# Reshaping an antibody Fv against a DUF6894 protein

The target is a DUF6894 domain-containing protein from Methylobacterium, possibly a single domain of it.

Target sequence: MPVERYRFHCTDGEHAVIDRTGRWVRNPELIWSHAERVAREVMDSCGSQLDWSEWIVDIHDSKGRRAGMLNFTDVRDERQAA

Starting antibody Fv: VH: EVQLVESGGGLVKPGGSLKLSCTASGFTSSIYYMSWVRQTPEKRLEWVAFINLIDGSTYYPDTVKGRFTISRDNAENTLYLQMSSLKSEDTAIYYCAREKNIRYFYWGLGTTLTVSS VL: DIQMTQSPSSLSASLGGRVTITCKASQDIRKNLAWYQHKPGKGPRLLIHYASKLQPGIPSRFSGSGSGRDYSFSISNLEPEDVATYYCLQQLYGYSFGAGTKLELK

Backbone model:
Amino acid sequence: MPVERYRFHCTDGEHAVIDRTGRWVRNPELIWSHAERVAREVMDSCGSQLDWSEWIVDIHDSKGRRAGMLNFTDVRDERQAA
Amino acid sequence: EVQLVESGGGLVKPGGSLKLSCTASGFTSSIYYMSWVRQTPEKRLEWVAFINLIDGSTYYPDTVKGRFTISRDNAENTLYLQMSSLKSEDTAIYYCAREKNIRYFYWGLGTTLTVSS
Amino acid sequence: DIQMTQSPSSLSASLGGRVTITCKASQDIRKNLAWYQHKPGKGPRLLIHYASKLQPGIPSRFSGSGSGRDYSFSISNLEPEDVATYYCLQQLYGYSFGAGTKLELK
């Protein structure tokens, strides 16, 4: 499988955290675990008690197409899952 | 209130060119995706152009690639679709669409293109 | 490209009845599936996003379900204003619409 750069932008439609660096991914299934990590990092950085109900991780492939979407509300705390 | 108004449709002969416009109002930010979608006479909806307003990337299905170009002007409230080498199968109602975080997909009323001899 | 197979192409049903429309994707779309209502002279209207989440302002008689490749949309207690064409849309890898289902009342 070819390695492809994905972008993991976060947005509620009015505000955005733009992924200007991207992440090279060999196995496309790993984009979901990366998206979960990105969402947790944004919430941790900006305040986990803020209202994140409209926020998503909007995943783009190297051609700018949507390759995935993850609702922040569907992200689980890894400590709780472990 | 979000409003999208398409214009520029008309009658064109095969092989011709036409430029569609879409004017958007009621948005406070340009951090979104915009696209052109068409409804064929058979009532099928087909996506024909996409622009990622975050990074400027564009994407087209194979049916129109090389013939259609999506762009926007510097004011960022107007979206264009430049169409060339038009074919009879390009006859459709063309809608401008704007997506806000997948949940909010706004559509215009459409502008009609007819490609006929 | 992801192919969306929507069925049936048309339905005829009685007022107060129930109809079900299905869409099958050519690959797993992870619930990135929306249902739209389209009436002549108007832009399409979003009813359901993320397979099952009802858009605000849409009556609860509209519902959706599904995961993976297989998705369903239902209207219960059919009303005259439900006469329209209905489309599924996948938004995971670009945009792919189903062929549409025209709903008519008997």

Heavy and light chain residues carry the prefixes H: and L:, target residues have none, and numbering runs sequentially along each chain. All structures and effects here come from computation, and none has been confirmed by experiment.

The starting design, our first lead, sits mainly on its heavy chain. H:Y33 in CDR-H1 rests against the strand residues D58 and H60 and hydrogen-bonds to both. CDR-H3 supplies three salt bridges: H:E99 to R66, H:K100 to E14 and H:R103 to E54. Within that loop, H:N101 hydrogen-bonds to the backbone of D12 and E54, and H:I102 covers I56 and M69. In CDR-H2, H:Y59 lies against R65, while the light chain touches A67 through L:L92.

1. H:I54→Y with H:K100→F is predicted to be harmless. The CDR-H2 tyrosine keeps isoleucine's contacts with H9 and I18, reaches H60 and hydrogen-bonds to D58. The phenylalanine gives up the E14 salt bridge and finds no stable partner. Gain and loss may cancel, and the lead is unchanged.

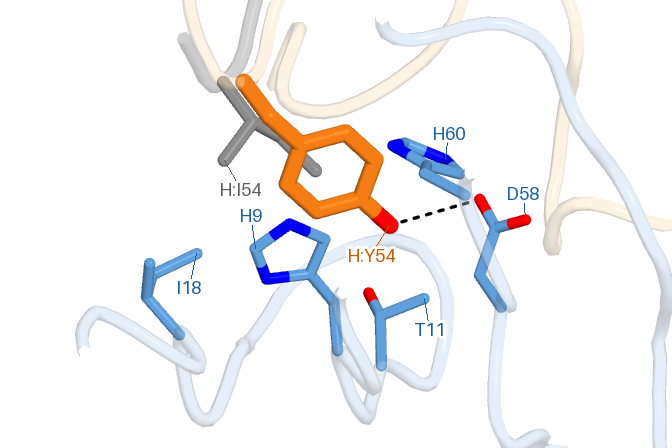
H:I54→Y beside H9, I18, D58 and H60, with the old side chain gray, the new one orange and target residues blue. These views use one predicted model apiece and draw its polar contacts as dashes; the text goes by what most predictions agree on, which may be fewer bonds.

2. L:L92→P and L:G94→S, both in CDR-L3, are predicted to be tolerated. Proline keeps the A67 contact and adds G68, while serine loses glycine's faint touch on R66. This stretch of strand seems to accept a compact ring, but neither substitution is kept.

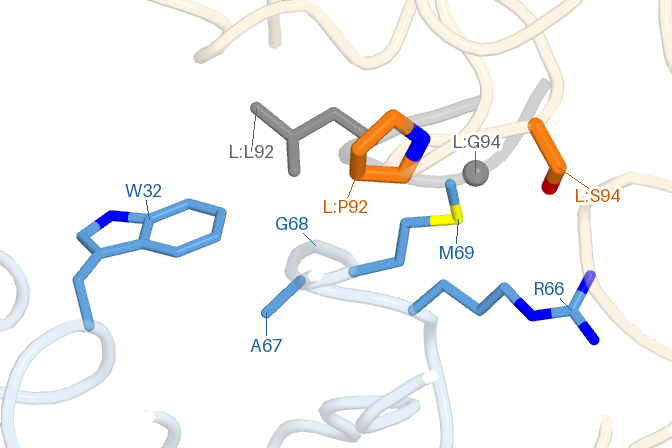
L:L92→P and L:G94→S near R66, A67 and G68.

3. H:Y33→R is predicted to be damaging. The variant cannot be placed reliably on the target, so its contacts are unknown. Arginine could in principle pair with D58, but it probably cannot replace a flat ring that both covers and hydrogen-bonds to D58 and H60.

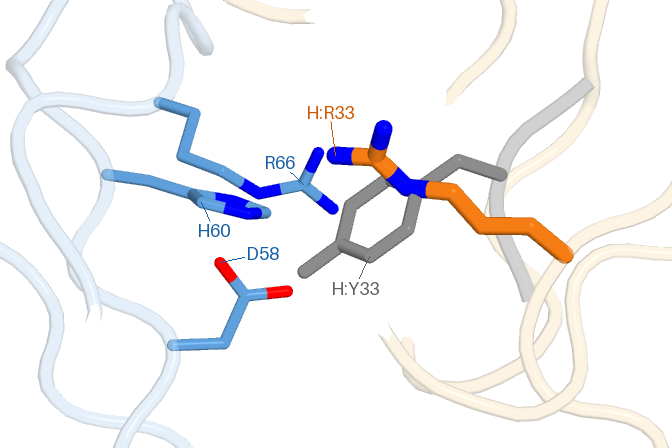
H:Y33→R with D58, H60 and R66.

4. H:K100→Y is expected to leave affinity about the same. Tyrosine stays against G13 but loses the E14 salt bridge, while L:N32 and L:Y50 pick up contacts with M69 and N71. As in variant 1, the bridge looks dispensable, perhaps because exposed charge pairs compete with water. The lead keeps its lysine.

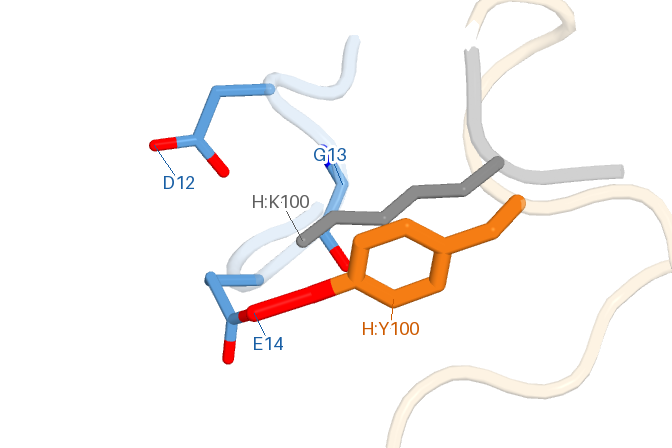
H:K100→Y beside D12, G13 and E14.

5. With L:R30→A and L:Y93→E, the design is expected to be a weaker binder. The original residues, in CDR-L1 and CDR-L3, only graze W32 and R66 respectively, and the variant has no dependable placement. Such faint contacts do not explain the loss, and either substitution could be responsible.

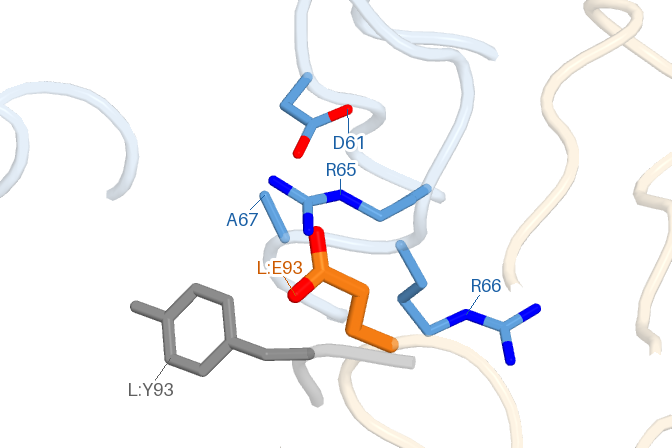
L:Y93→E laid onto the earlier design's pose, near D61, R65, R66 and A67.

6. H:R103→H plus L:L92→Y is predicted to be harmless. Histidine rests on I56, giving up arginine's salt bridge to E54 and its hydrogen bonds to S53 and N71. Tyrosine trades A67 for contact and a hydrogen bond with W32, plus a backbone bond to G68. The light chain may be making up for the heavy chain's loss, and the lead stands.

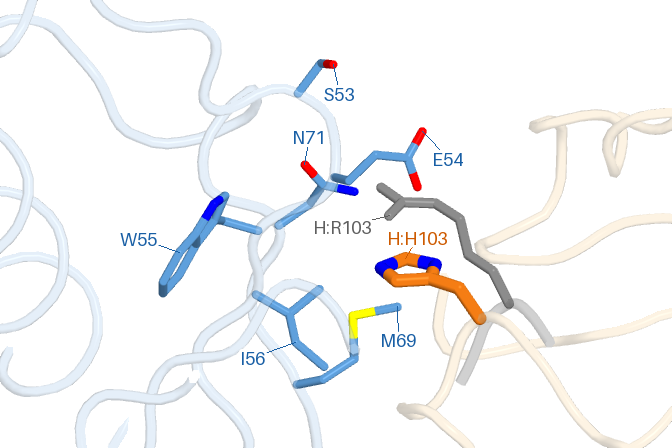
H:R103→H among S53, E54, I56 and N71.

7. H:F50→D in CDR-H2 is predicted to be tolerated. Phenylalanine only brushes G64, and aspartate has no lasting contact. Nearby, H:Y32 gains T11 and H60, and H:Y33 swaps its hydrogen bond to D58 for one to the G64 backbone. The rearrangement brings no net benefit and is not adopted.

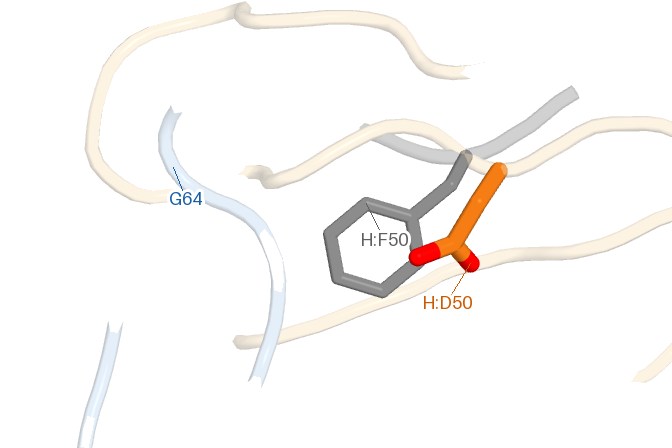
H:F50→D near G64.

8. H:Y33→H together with H:E99→D is expected to reduce affinity. No trustworthy arrangement emerges. Both side chains are shorter, so they may fall short of their partners, D58 and H60 for the ring and R66 for the acid. The result fits variant 3, though it cannot be pinned on H:Y33 alone.

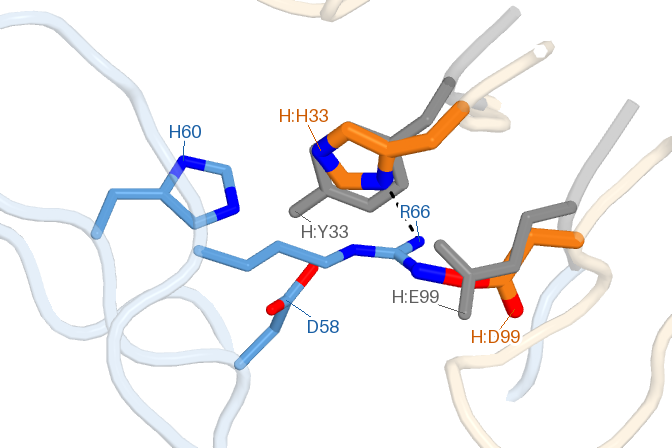
H:Y33→H and H:E99→D with D58, H60 and R66.

9. The pair H:I102→L and H:R103→E is predicted to be harmful. Again the complex is too uncertain to read. Leucine reshapes the side chain over I56 and M69, and glutamate replaces the positive partner of E54 with a like charge. Since histidine is tolerated there in variant 6, repulsion is a plausible cause, but it is not isolated.

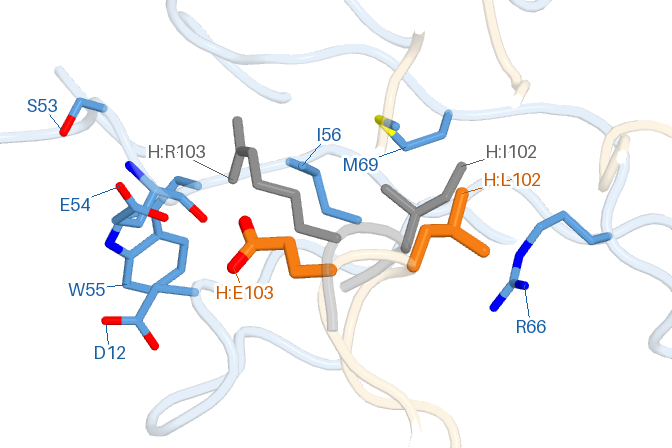
H:I102→L and H:R103→E near E54, I56 and M69.

10. H:Y59→D with L:L92→I is expected to make little difference to affinity. Aspartate stays against R65 and adds a salt bridge, and isoleucine keeps A67. The Fv shifts, however: H:Y32 gains T11, I18 and H60, while H:I31 leaves A16 and H:Y33 loses its hydrogen bond to D58. The lead does not change.

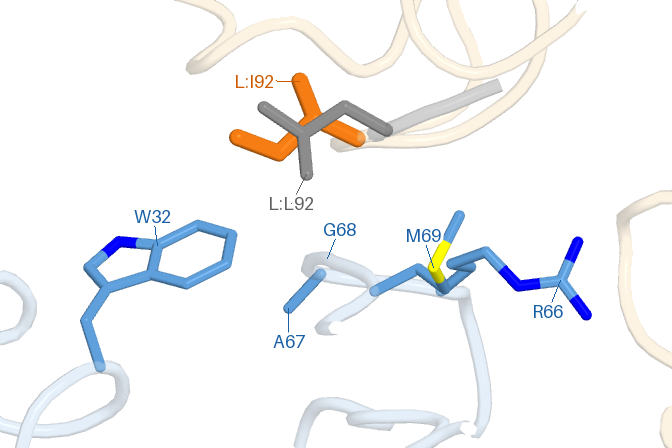
L:L92→I beside R66, A67 and G68.

11. H:Y59→S and H:Y104→W are predicted to be tolerated. Even the small serine still meets R65. In CDR-H3, tryptophan loses tyrosine's marginal contact with E54 and makes no other. Neither tyrosine appears essential, and neither replacement is kept.

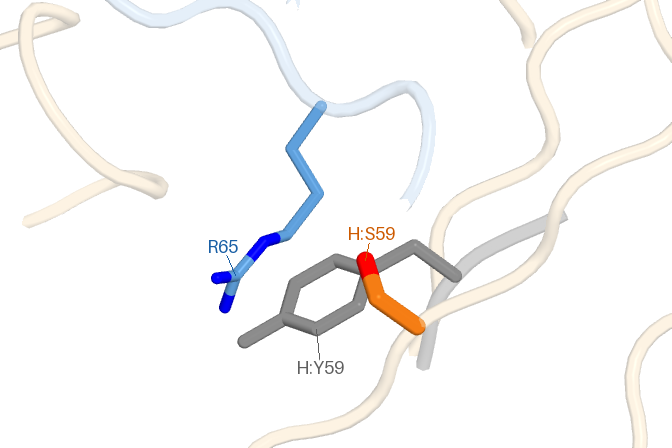
H:Y59→S next to R65.

12. H:F105→Y is predicted to be harmless. Neither ring holds a contact with the target from this end of CDR-H3, so the added hydroxyl has no evident partner there. The starting design remains the current lead.

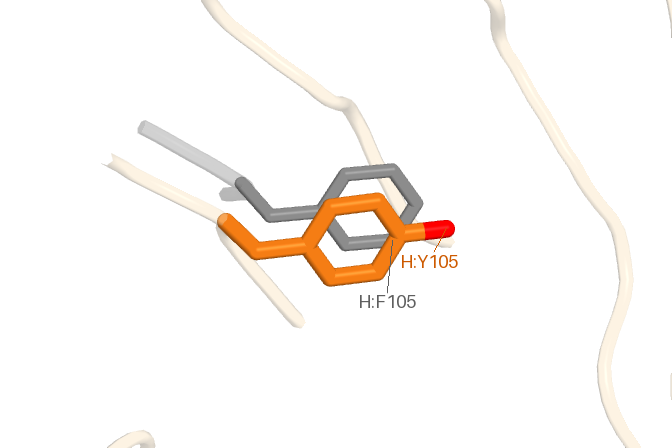
H:F105→Y, with no target residue close enough to draw.

13. H:Y59→W is expected to enhance affinity. Tryptophan lies against R65 just as tyrosine does, but its larger, electron-rich ring probably offers arginine a better surface. Aspartate and serine were tolerated here in paired variants, so the ring looks like a bonus more than a requirement. This variant becomes the current lead.

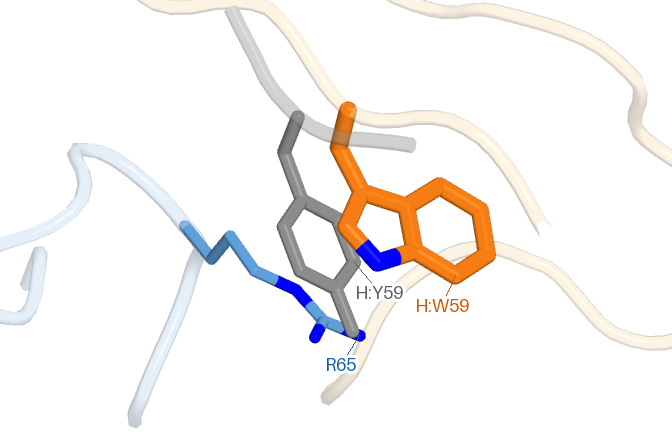
H:Y59→W next to R65.

14. Adding H:S30→Y and H:N101→I is predicted to be damaging. The CDR-H1 tyrosine only skims E14, where serine had no contact. Isoleucine keeps D12 but loses G13, I56 and both of asparagine's hydrogen bonds to the target backbone. Losing that amide is the likelier cause, though the substitutions are not tested apart.

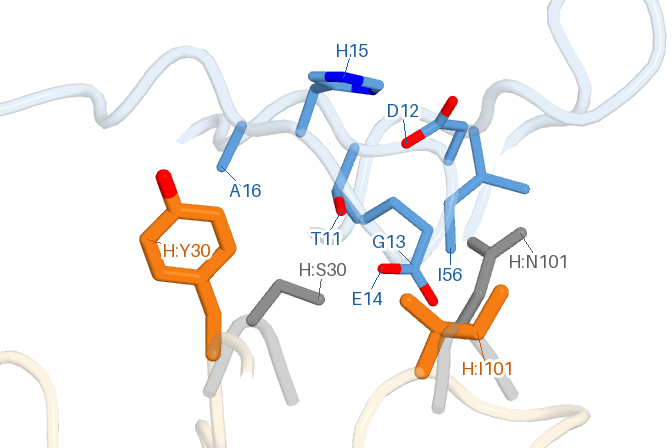
H:N101→I and H:S30→Y near D12, G13, E14 and I56.

15. H:I102→G with L:L92→I is predicted to be advantageous. Glycine leaves I56 and keeps only a light touch on R66 and M69, while the new isoleucine holds A67 and G68 as leucine did. Elsewhere, L:K31 forms a salt bridge with D74, and L:N32 and H:K100 hydrogen-bond to the backbone of M69 and G13 respectively. Removing bulk may let the light chain settle closer, but credit belongs to the pair. Both substitutions join the current lead.

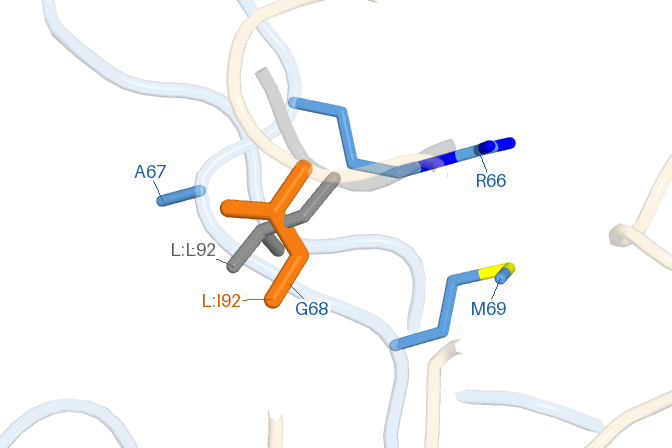
L:L92→I along R66, A67, G68 and M69.

16. L:K53→R with the reversion L:I92→L is expected to give a weaker binder. In CDR-L2, arginine trades lysine's hydrogen bond to T73 for one to N71 and a salt bridge with D74. Leucine reaches W32 and forms backbone bonds with A67 and G68. Yet L:K31 loses D74, L:Y50 loses its bond to the N71 backbone, and H:K100 loses its bond to G13. The new contacts may displace better ones, and the lead stands.

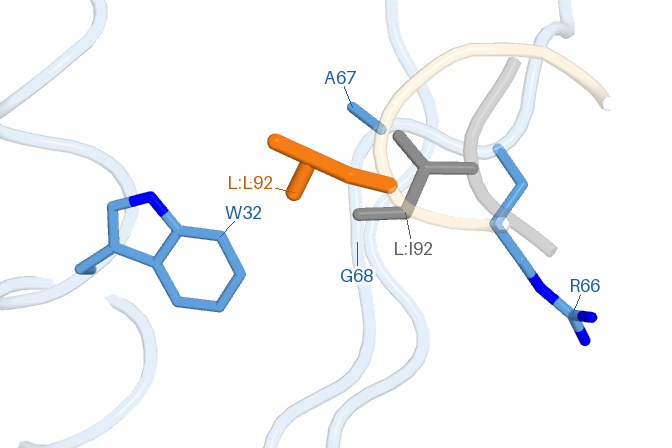
L:I92→L beside W32, A67 and G68.

17. H:F105→T and L:K53→L are predicted to be helpful. Threonine, like phenylalanine, stays off the target, and leucine gives up the T73 hydrogen bond to graze N71 and T73. L:Y50 gains L70 and L:Y95 hydrogen-bonds to R66, while CDR-H3 loses some contact with G13 and E54. The benefit seems indirect and cannot be assigned to either substitution. Both are kept.

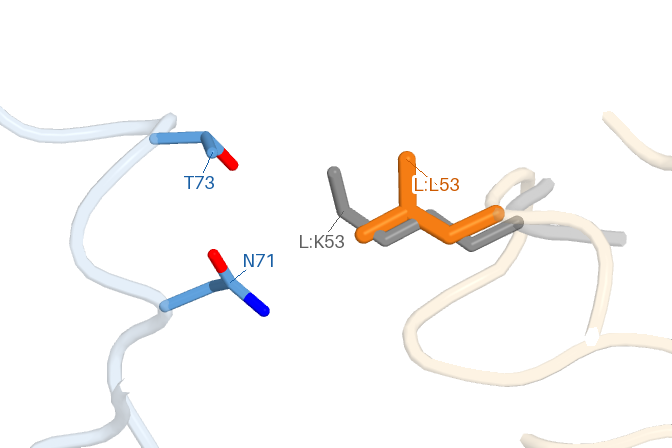
L:K53→L near N71 and T73.

Variant 17 is the best design overall, carrying H:Y59→W, H:I102→G, H:F105→T, L:L92→I and L:K53→L. It is expected to be a far stronger binder than the start, and its interface is modelled with confidence.

Final design: VH: EVQLVESGGGLVKPGGSLKLSCTASGFTSSIYYMSWVRQTPEKRLEWVAFINLIDGSTWYPDTVKGRFTISRDNAENTLYLQMSSLKSEDTAIYYCAREKNGRYTYWGLGTTLTVSS VL: DIQMTQSPSSLSASLGGRVTITCKASQDIRKNLAWYQHKPGKGPRLLIHYASLLQPGIPSRFSGSGSGRDYSFSISNLEPEDVATYYCLQQIYGYSFGAGTKLELK

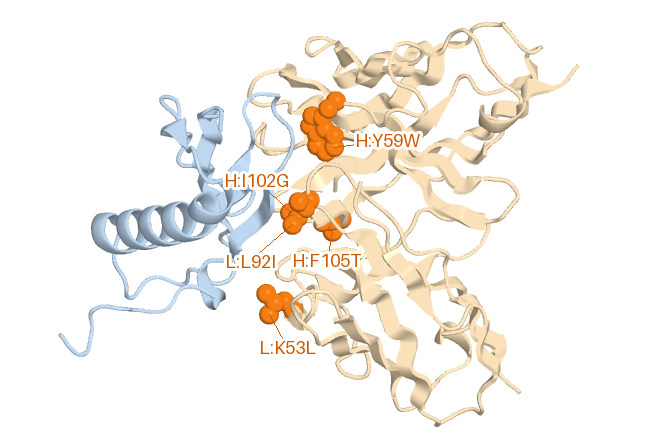
The final complex, with the target pale blue, the binder pale orange and side chains that differ from the start as orange spheres.

What does this target want? The predictions favor tyrosine at H:33 against D58 and H60, and tryptophan at H:59 against R65. In CDR-H3, they favor keeping the H:N101 amide for backbone hydrogen bonds and the H:E99 acid for R66, with glycine at H:102 alongside isoleucine at L:92. The salt bridges from H:K100 and H:R103 persist but appear replaceable.

The favored light chain spreads along the stretch from R65 to D74. L:N32 and L:Y50 hydrogen-bond to the backbone, L:Y93 and L:Y95 engage R66, and L:K31 pairs with D74. The uncharged L:L53 is favored in company with H:T105.

The clearest thing to avoid is arginine at H:33. Paired variants also argue against shortening H:Y33 and H:E99, making H:101 hydrophobic, placing an acid at H:103 or L:93, and combining arginine at L:53 with leucine at L:92.